# Shaping a nanobody interface against a 4-oxalocrotonate tautomerase family enzyme

The target, an enzyme of the 4-oxalocrotonate tautomerase family: MPHIVVHVSGQSDPATNRRIVDSVAQLTQSVLGKKLPVIAITLQHIPHDLWFIGGQPLSELGKNAFHLDISVTDETNTKAEKARFIREIYASFQQILGELHECSYVHVIDARAAAYGYGGATQEYRHQKAGL

The starting binder, a nanobody (VHH): EVQLVESGGGLVQPGGSLRLSCAASGFDISFYFMSWVRQAPGKGLEWIGVILFFGSTEYNPSLKSLVTISRDNSKNTLYLQMNSLRAEDTATYYCARHLIGTYAYDPGGFDIWGQGTTVTVSS

Here is the predicted structure of the unmutated complex.
């Protein structure tokens, strides 16, 4: 089940934060097939002066950026699903933030089932308990 | 067989109130961004507001004091409450479903539209 860490350029804004969370959760469920109640998202905001691309801060580039890491249990998503997720997350952030720098990254991290879990149980345990 | 069907339009006096409904079928509205949009006679489309995936709402600033969007997930129905109506609020009102992951308010961001319900505000 996915945990998601999002870094967003600029100041925290409740309306923007809600848009990001709602879009990320929707895409995680619809594209990656993950169950909504266990999608965990954290946001961190980084000032434009502290975010550098090609040696220049975003404040000088006049751009916004994001960085999204998502951990999923290995073998639960295909290459095609990951590619679609990366594309659609980027498109969603372009609409939400505007002026998006191309070097905004989406990282889909395949986690080994025996080394990943929530609620004190591994994904390996949850798989075996389901009789799969 | 995905459909949106608006209802509740009609004639209302200035200063009156009206609640529009949008019944969805073939999909679960709680999994989508849903918008209300209107078109006055001879005018372009005007976005009214959106309800987001987890139920937060955002409104066109010019209409914010006049409208409230809500939904009832158990009835798969979206609502638009309109208050203090004026003649300029005469329009056809549409509900629309956003494409997955799309926040945009322009018509290209919607994949399903209802047929609309007409509201006429007149003395």
């Amino acid at each position: 089940m996915p945990h998601i860490v999002v870094h967003v350029s600029g100041q925290s804004d409740p309306a923007t934060n809600r848009r990001i969370v709602d879009s990320v959760a929707q895409l995680t469920q619809s594209v990656l097939g993950k169950k909504l109640p266990v999608i965990a998202i954290t946001l961190q905001h980084i000032p434009h002066d502290l975010w550098f691309i090609g040696g220049q801060p975003l404040s000088e580039l006049g751009k916004n950026a994001f960085h999204l890491d998502i951990s999923v249990t290995d073998e639960t998503n295909t290459k095609a699903e990951k590619a679609r997720f990366i594309r659609e997350i980027y498109a969603s952030f372009q609409q939400i933030l505007g002026e998006l720098h191309e070097c905004s990254y989406v990282h889909v991290i395949d986690a080994r089932a025996a080394a990943y879990g929530y609620g004190g149980a591994t994904q390996e345990y949850r798989h075996q308990k389901a009789g799969l | 067989e995905v459909q949106l069907v608006e209802s509740g339009g009609g004639l209302v006096q200035p200063g009156g109130s009206l609640r529009l409904s949008c019944a969805a079928s073939g999909f679960d509205i709680s999994f989508y961004f849903m918008s209300w949009v209107r078109q006055a006679p001879g005018k372009g489309l005007e976005w009214i507001g959106v309800i987001l995936f987890f139920g937060s709402t955002e409104y066109n600033p010019s209409l914010k004091s006049l409208v409230t969007i809500s939904r009832d997930n158990s009835k798969n129905t979206l609502y638009l409450q309109m208050n203090s109506l004026r003649a300029e609020d005469t329009a056809t009102y549409y509900c629309a479903r956003h494409l997955i992951g799309t926040y945009a308010y322009d018509p290209g961001g919607f994949d399903i539209w209802g047929q609309g319900t007409t509201v006429t505000v007149s003395s």

Residues are numbered sequentially along each chain, without an antibody numbering scheme. The site is a helical surface of the target, formed by residues from Arg18 to Leu36 together with those around Gln95. The binder's CDR1 loop meets target Asp22, Ser23 and Gln26, while CDR2 reaches from target Arg18 and Arg19 to Ala25 and Leu36. CDR3 spans target Arg19, Gln26, Ser30, Gln95 and Ile96.

Every structure and binding outcome here is computed, and none is measured. Each mutant is made from, and compared with, the best design so far, called the reference.

## The tip of CDR3

The complex formed with the binder bearing Gly101Glu is likely far looser than with the reference. Binder Gly101 makes a backbone hydrogen bond to target Gln26, whereas the mutant cannot be placed reliably on the target. A charged side chain may fit poorly so close to the helix. Glycine stays.

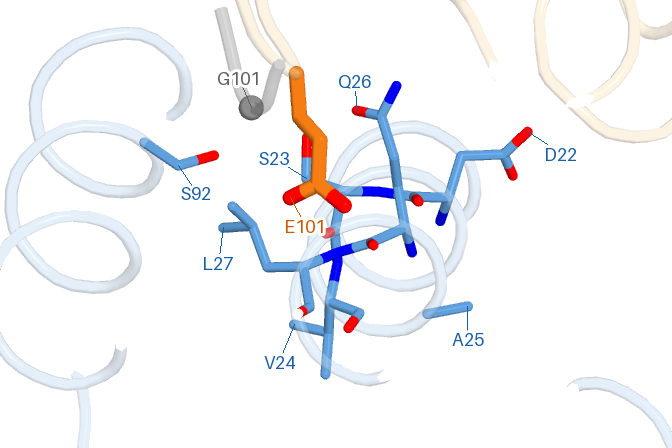
Gly101Glu laid onto the reference pose near target Ser23, Gln26, Leu27 and Ser92, with the old residue gray, the new side chain orange and target residues blue. Here and below, any dashes link polar atoms that lie close in one sampled model; the text follows the consensus of the predictions, so the two can differ.

Following Thr102Ser, the complex is predicted to be about equally stable. Either residue only grazes target Gln95. Elsewhere, binder Tyr103 shifts its hydrogen bond to the backbone of target Arg19, and binder Tyr105 gains one to that arginine, while binder Phe33 and Leu52 lose packing on target Ser23 and Arg19, respectively. The reference is unchanged.

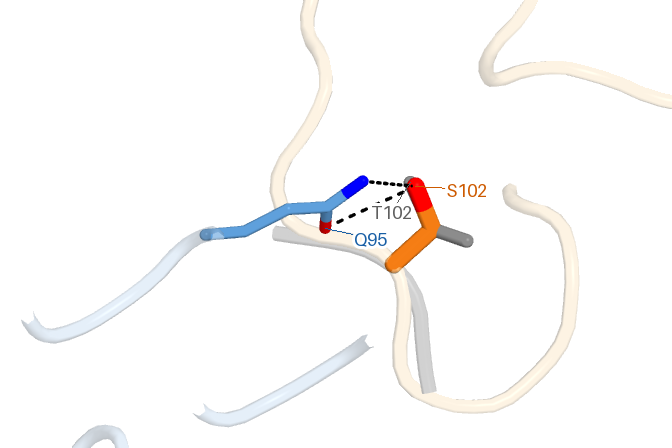
Thr102Ser beside target Gln95.

The model suggests that Tyr103Phe raises affinity. Removing the hydroxyl costs a hydrogen bond to target Arg19, but the ring still lies against Arg19 and Ile96, now meets Ser23, and the backbone bond to Gln95 persists. Binder Tyr105 takes up hydrogen bonding to the arginine, while binder Ile100 loses contact with target Ser30. This spot appears to suit a nonpolar ring, and the mutant becomes the reference.

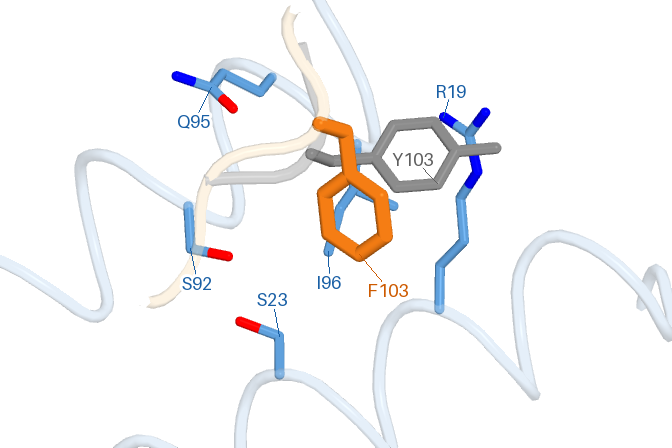
Tyr103Phe among target Arg19, Ser23, Gln95 and Ile96.

## CDR2 and CDR3 along the target helices

After Phe53Arg, the binder is expected to show a large loss in affinity. Phenylalanine covers target Asp22, Ala25, Gln26 and Leu36. Arginine keeps the backbone hydrogen bond to Asp22 and adds a bond to target Gln29, but packs only against Gln26. The new polar contact probably cannot repay the loss of hydrophobic packing on Ala25 and Leu36, and the mutation is dropped.

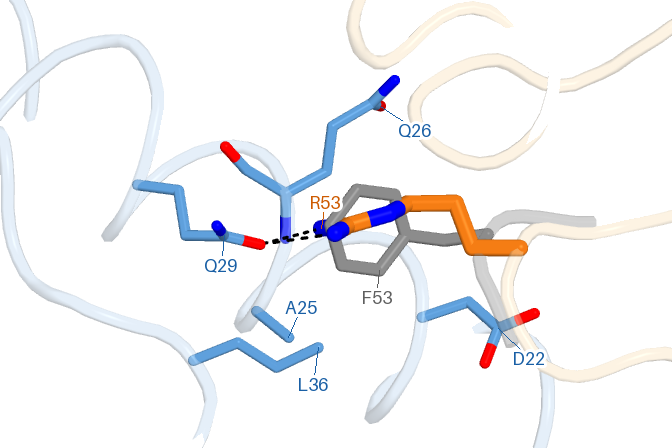
Phe53Arg with target Asp22, Ala25, Gln26, Gln29 and Leu36.

The binder bearing Gly101Gln likely forms a much looser complex than the reference does. In the current reference, the glycine makes backbone hydrogen bonds to target Gln26 and Ser92, while the mutant has no dependable pose. Glutamine is neutral, so charge alone seems not to explain the earlier glutamate result. Glycine is retained.

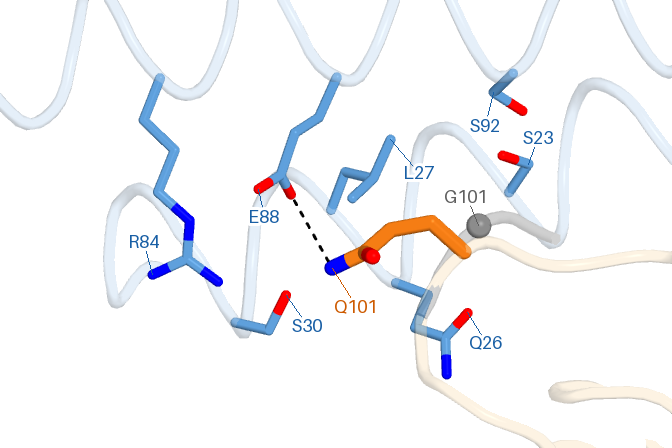
Gly101Gln near target Ser23, Gln26, Leu27 and Ser92.

Following Thr102Ser, this time alongside binder Phe103, the modelled complex is more stable. Serine, like threonine, hardly reaches target Gln95, and the contacts do not explain the gain. The same mutation was neutral beside Tyr103, so its effect may depend on its neighbors. This mutant, carrying Ser102 and Phe103, becomes the reference.

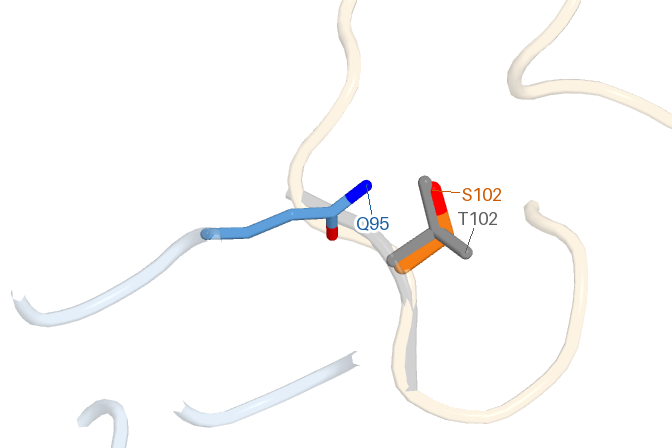
Thr102Ser next to target Gln95.

The model suggests that Glu58Asp leaves affinity lower than before. Both acids form a salt bridge with target Arg19, but only glutamate also packs against it. Aspartate is shorter by a methylene group, which apparently preserves the charge pairing at the expense of close fit. Glu58 stays.

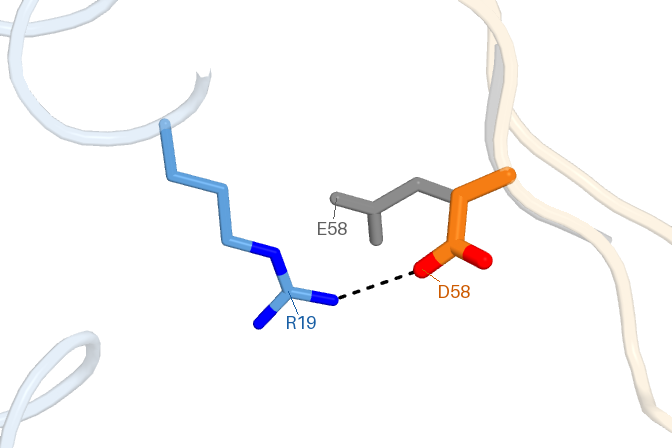
Glu58Asp facing target Arg19.

## CDR3 between target Gln26 and Gln95

After Ile100Val, predicted affinity is about level with the reference. Isoleucine in this reference rests on target Gln26, Leu27 and Ser30, and the smaller valine reaches only Gln26 and Leu27. The Ser30 contact therefore seems to contribute little. The reference keeps isoleucine.

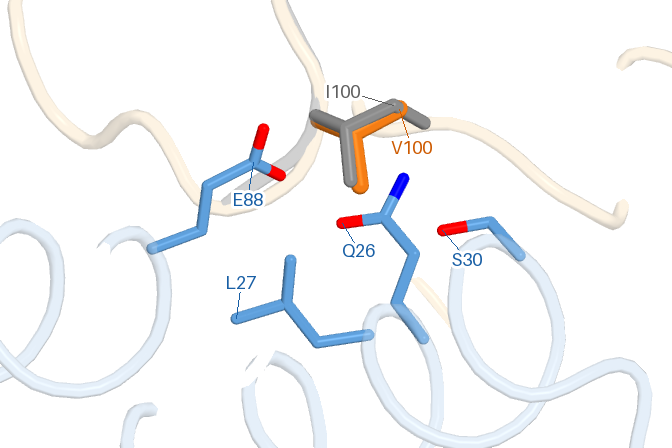
Ile100Val with target Gln26, Leu27 and Ser30.

The complex with the binder bearing Gly101Pro is likely about as tight as with the reference. Proline gives up the backbone hydrogen bonds to target Gln26 and Ser92, makes one to Gln95, and nestles against Ser23, Gln26 and Leu27. Around target Gln26, binder Tyr32 gains packing and binder Phe33 and His98 gain backbone bonds, while binder Phe31 loses its bond. Binder Ile100 no longer rests on target Gln26 or Leu27. These exchanges plausibly cancel, and proline is not carried forward.

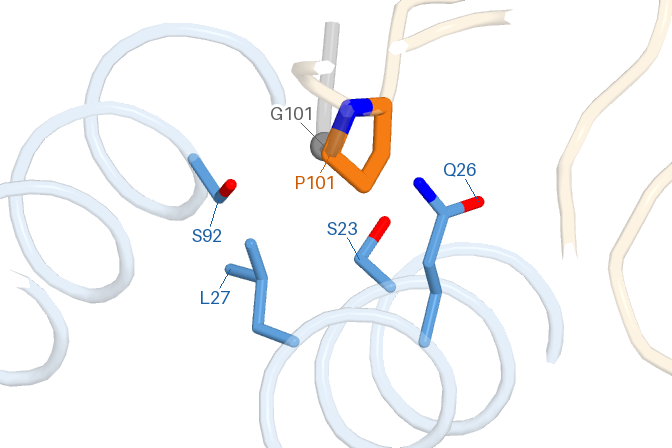
Gly101Pro among target Ser23, Gln26, Leu27 and Ser92.

Following Ala104Ser, the computed stability of the complex is essentially unchanged. Both residues merely brush target Gln95, so the added hydroxyl seems to find no useful partner. Alanine remains.

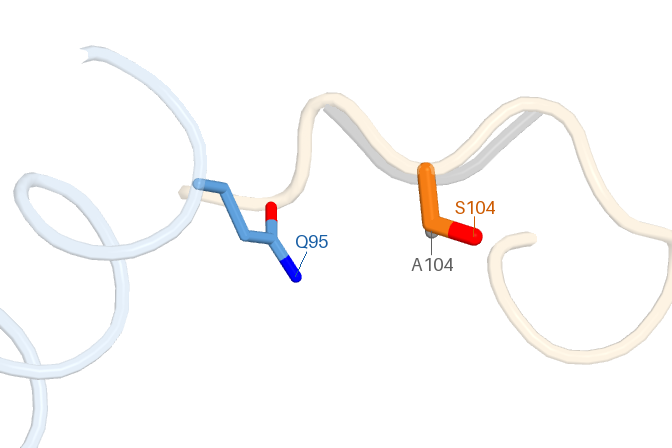
Ala104Ser beside target Gln95.

The model suggests that Gly101Asn leaves affinity far lower than before. Asparagine keeps glycine's backbone bond to target Gln26 and adds one to Gln95. It also hydrogen bonds to target Ser23, Ser92 and the Glu88 backbone, and packs against Leu27 and Ser92. Meanwhile, binder Phe33 and Ile100 lose packing on target Ser23 and Leu27, respectively. The contacts alone do not explain so large a drop. Taken with glutamate, glutamine and proline, the result suggests that this spot admits a compact nonpolar residue but penalizes burial of a polar side chain. Glycine stays.

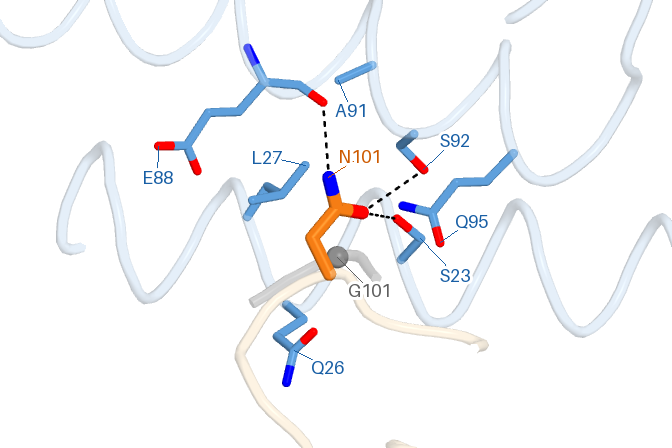
Gly101Asn with target Ser23, Gln26, Leu27, Glu88, Ser92 and Gln95.

## The aromatic residues around target Asp22 and Ser23

After Phe54Lys, the binder is predicted to lose much of its affinity. Phenylalanine lies against target Val21, Asp22, Ala25 and Leu36, with a backbone hydrogen bond to Asp22. The lysine mutant yields no trustworthy bound arrangement. Despite the nearby aspartate, this largely hydrophobic patch is probably a poor home for a charge, and Phe54 is kept.

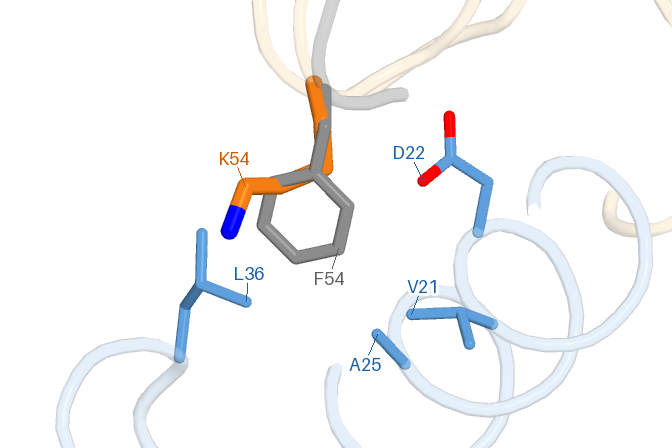
Phe54Lys near target Val21, Asp22, Ala25 and Leu36.

The complex formed with the binder bearing Tyr32Thr is likely looser than with the reference. Neither residue makes more than glancing contact with target Gln26, but neighboring binder Phe33 loses its packing on target Ser23. Tyrosine may therefore act indirectly, by supporting the shape of CDR1. It is retained.

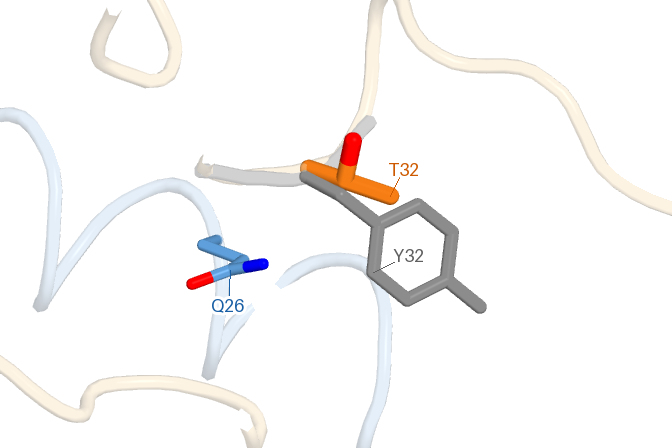
Tyr32Thr beside target Gln26.

Following Phe103Asn, the complex is predicted to be less stable. Asparagine keeps the packing on target Arg19 and Ile96 and the backbone bond to Gln95, trades packing on Ser23 for Gln95, and hydrogen bonds to Arg19, Ser23 and Ser92. Binder Tyr105 gains packing on the arginine, but binder Phe33 and Ile100 lose theirs on target Ser23 and Leu27. As with tyrosine, polar bonds here seem worth less than a wholly nonpolar ring. Phe103 stays.

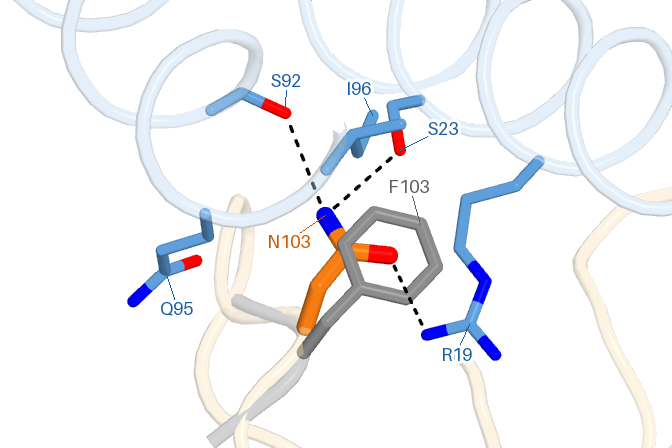
Phe103Asn among target Arg19, Ser23, Ser92, Gln95 and Ile96.

The model suggests that Phe53Leu leaves affinity higher than before. Leucine preserves the backbone bond to target Asp22 and the packing on Asp22, Ala25, Gln26 and Leu36. Binder Phe31 now reaches target Leu36, while binder Phe54 loses contact with target Val21 and Leu36. Read beside the arginine result, this suggests that position 53 needs hydrophobic character without needing a ring, although the contacts do not show clearly why leucine is preferred. The mutant becomes the reference.

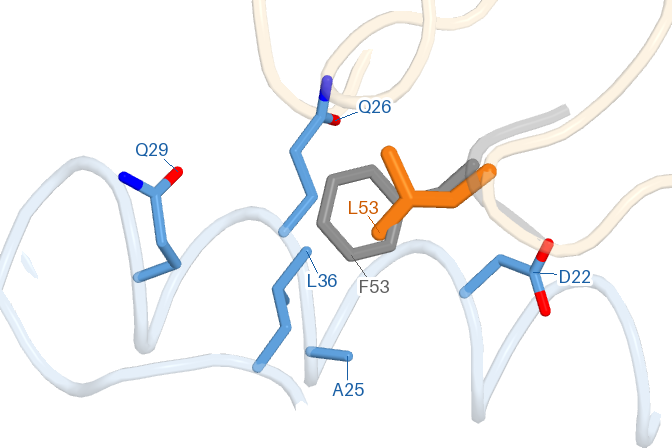
Phe53Leu with target Asp22, Ala25, Gln26 and Leu36.

After Tyr105Glu, the binder is expected to roughly match the reference in affinity. Tyrosine hydrogen bonds to target Arg19, whereas glutamate scarcely reaches it and forms no salt bridge despite its opposite charge. The hydrogen bond appears dispensable, and the reference keeps Tyr105.

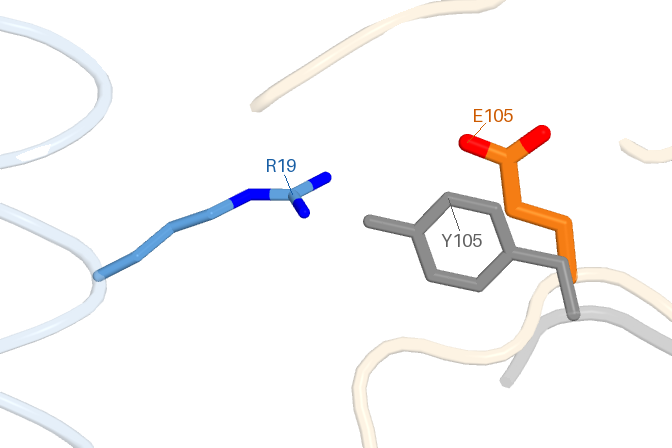
Tyr105Glu near target Arg19.

The binder bearing Phe33His likely forms a far looser complex than the reference does. Phenylalanine presses against target Asp22, Ser23 and Gln26, while histidine only skims Asp22 and Gln26. Binder Leu53 also loses its packing on target Ala25. The smaller, more polar ring probably fails to fill this central space, and Phe33 remains.

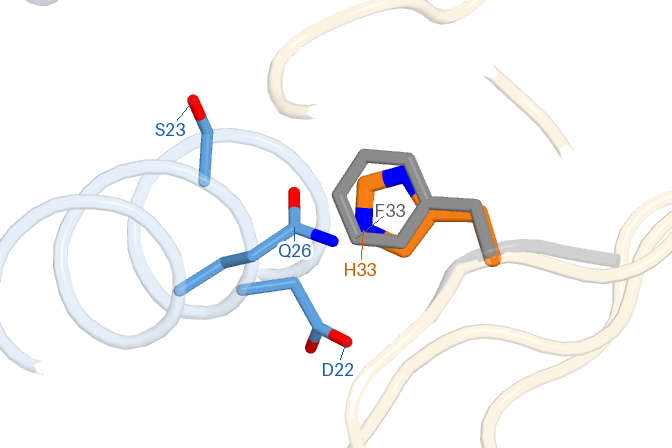
Phe33His with target Asp22, Ser23 and Gln26.

## The whole interface

The best design of the series combines Phe53Leu, Thr102Ser and Tyr103Phe. It is predicted to bind far better than the starting binder, and its interface is modelled with confidence.

Its sequence: EVQLVESGGGLVQPGGSLRLSCAASGFDISFYFMSWVRQAPGKGLEWIGVILLFGSTEYNPSLKSLVTISRDNSKNTLYLQMNSLRAEDTATYYCARHLIGSFAYDPGGFDIWGQGTTVTVSS

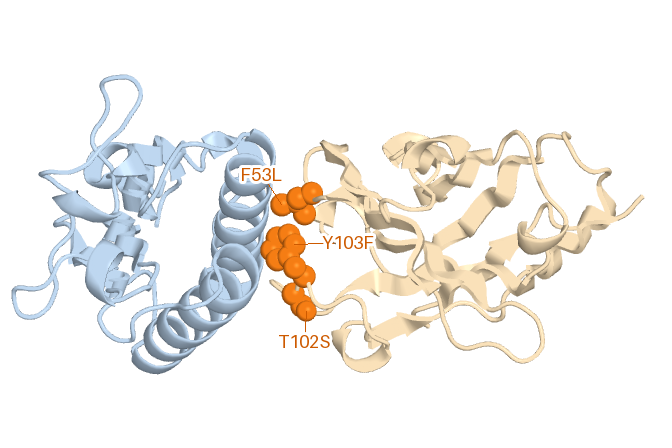
The final complex, with the target pale blue, the binder pale orange and the side chains that differ from the start as orange spheres.

The predictions favor a binder that lays hydrophobic side chains along the target helices. Binder Phe33 covers target Asp22, Ser23 and Gln26, and binder Phe103 sits against target Arg19, Ser23 and Ile96. Binder Leu53 and Phe54 cover the area around target Ala25 while making backbone bonds to Asp22. Binder position 58 does better with glutamate, long enough both to pair with and to pack against target Arg19. Position 101 calls for glycine, with proline tolerated. Binder Tyr32 and, beside Phe103, Ser102 are favored despite little direct contact, while positions 100, 104 and 105 accept the substitutions tried.

The predictions disfavor positive charges at binder positions 53 and 54, polar or charged side chains at 101, and smaller polar replacements for the rings at 33 and 103. On this surface, they generally favor keeping close nonpolar packing over trading it for extra hydrogen bonds.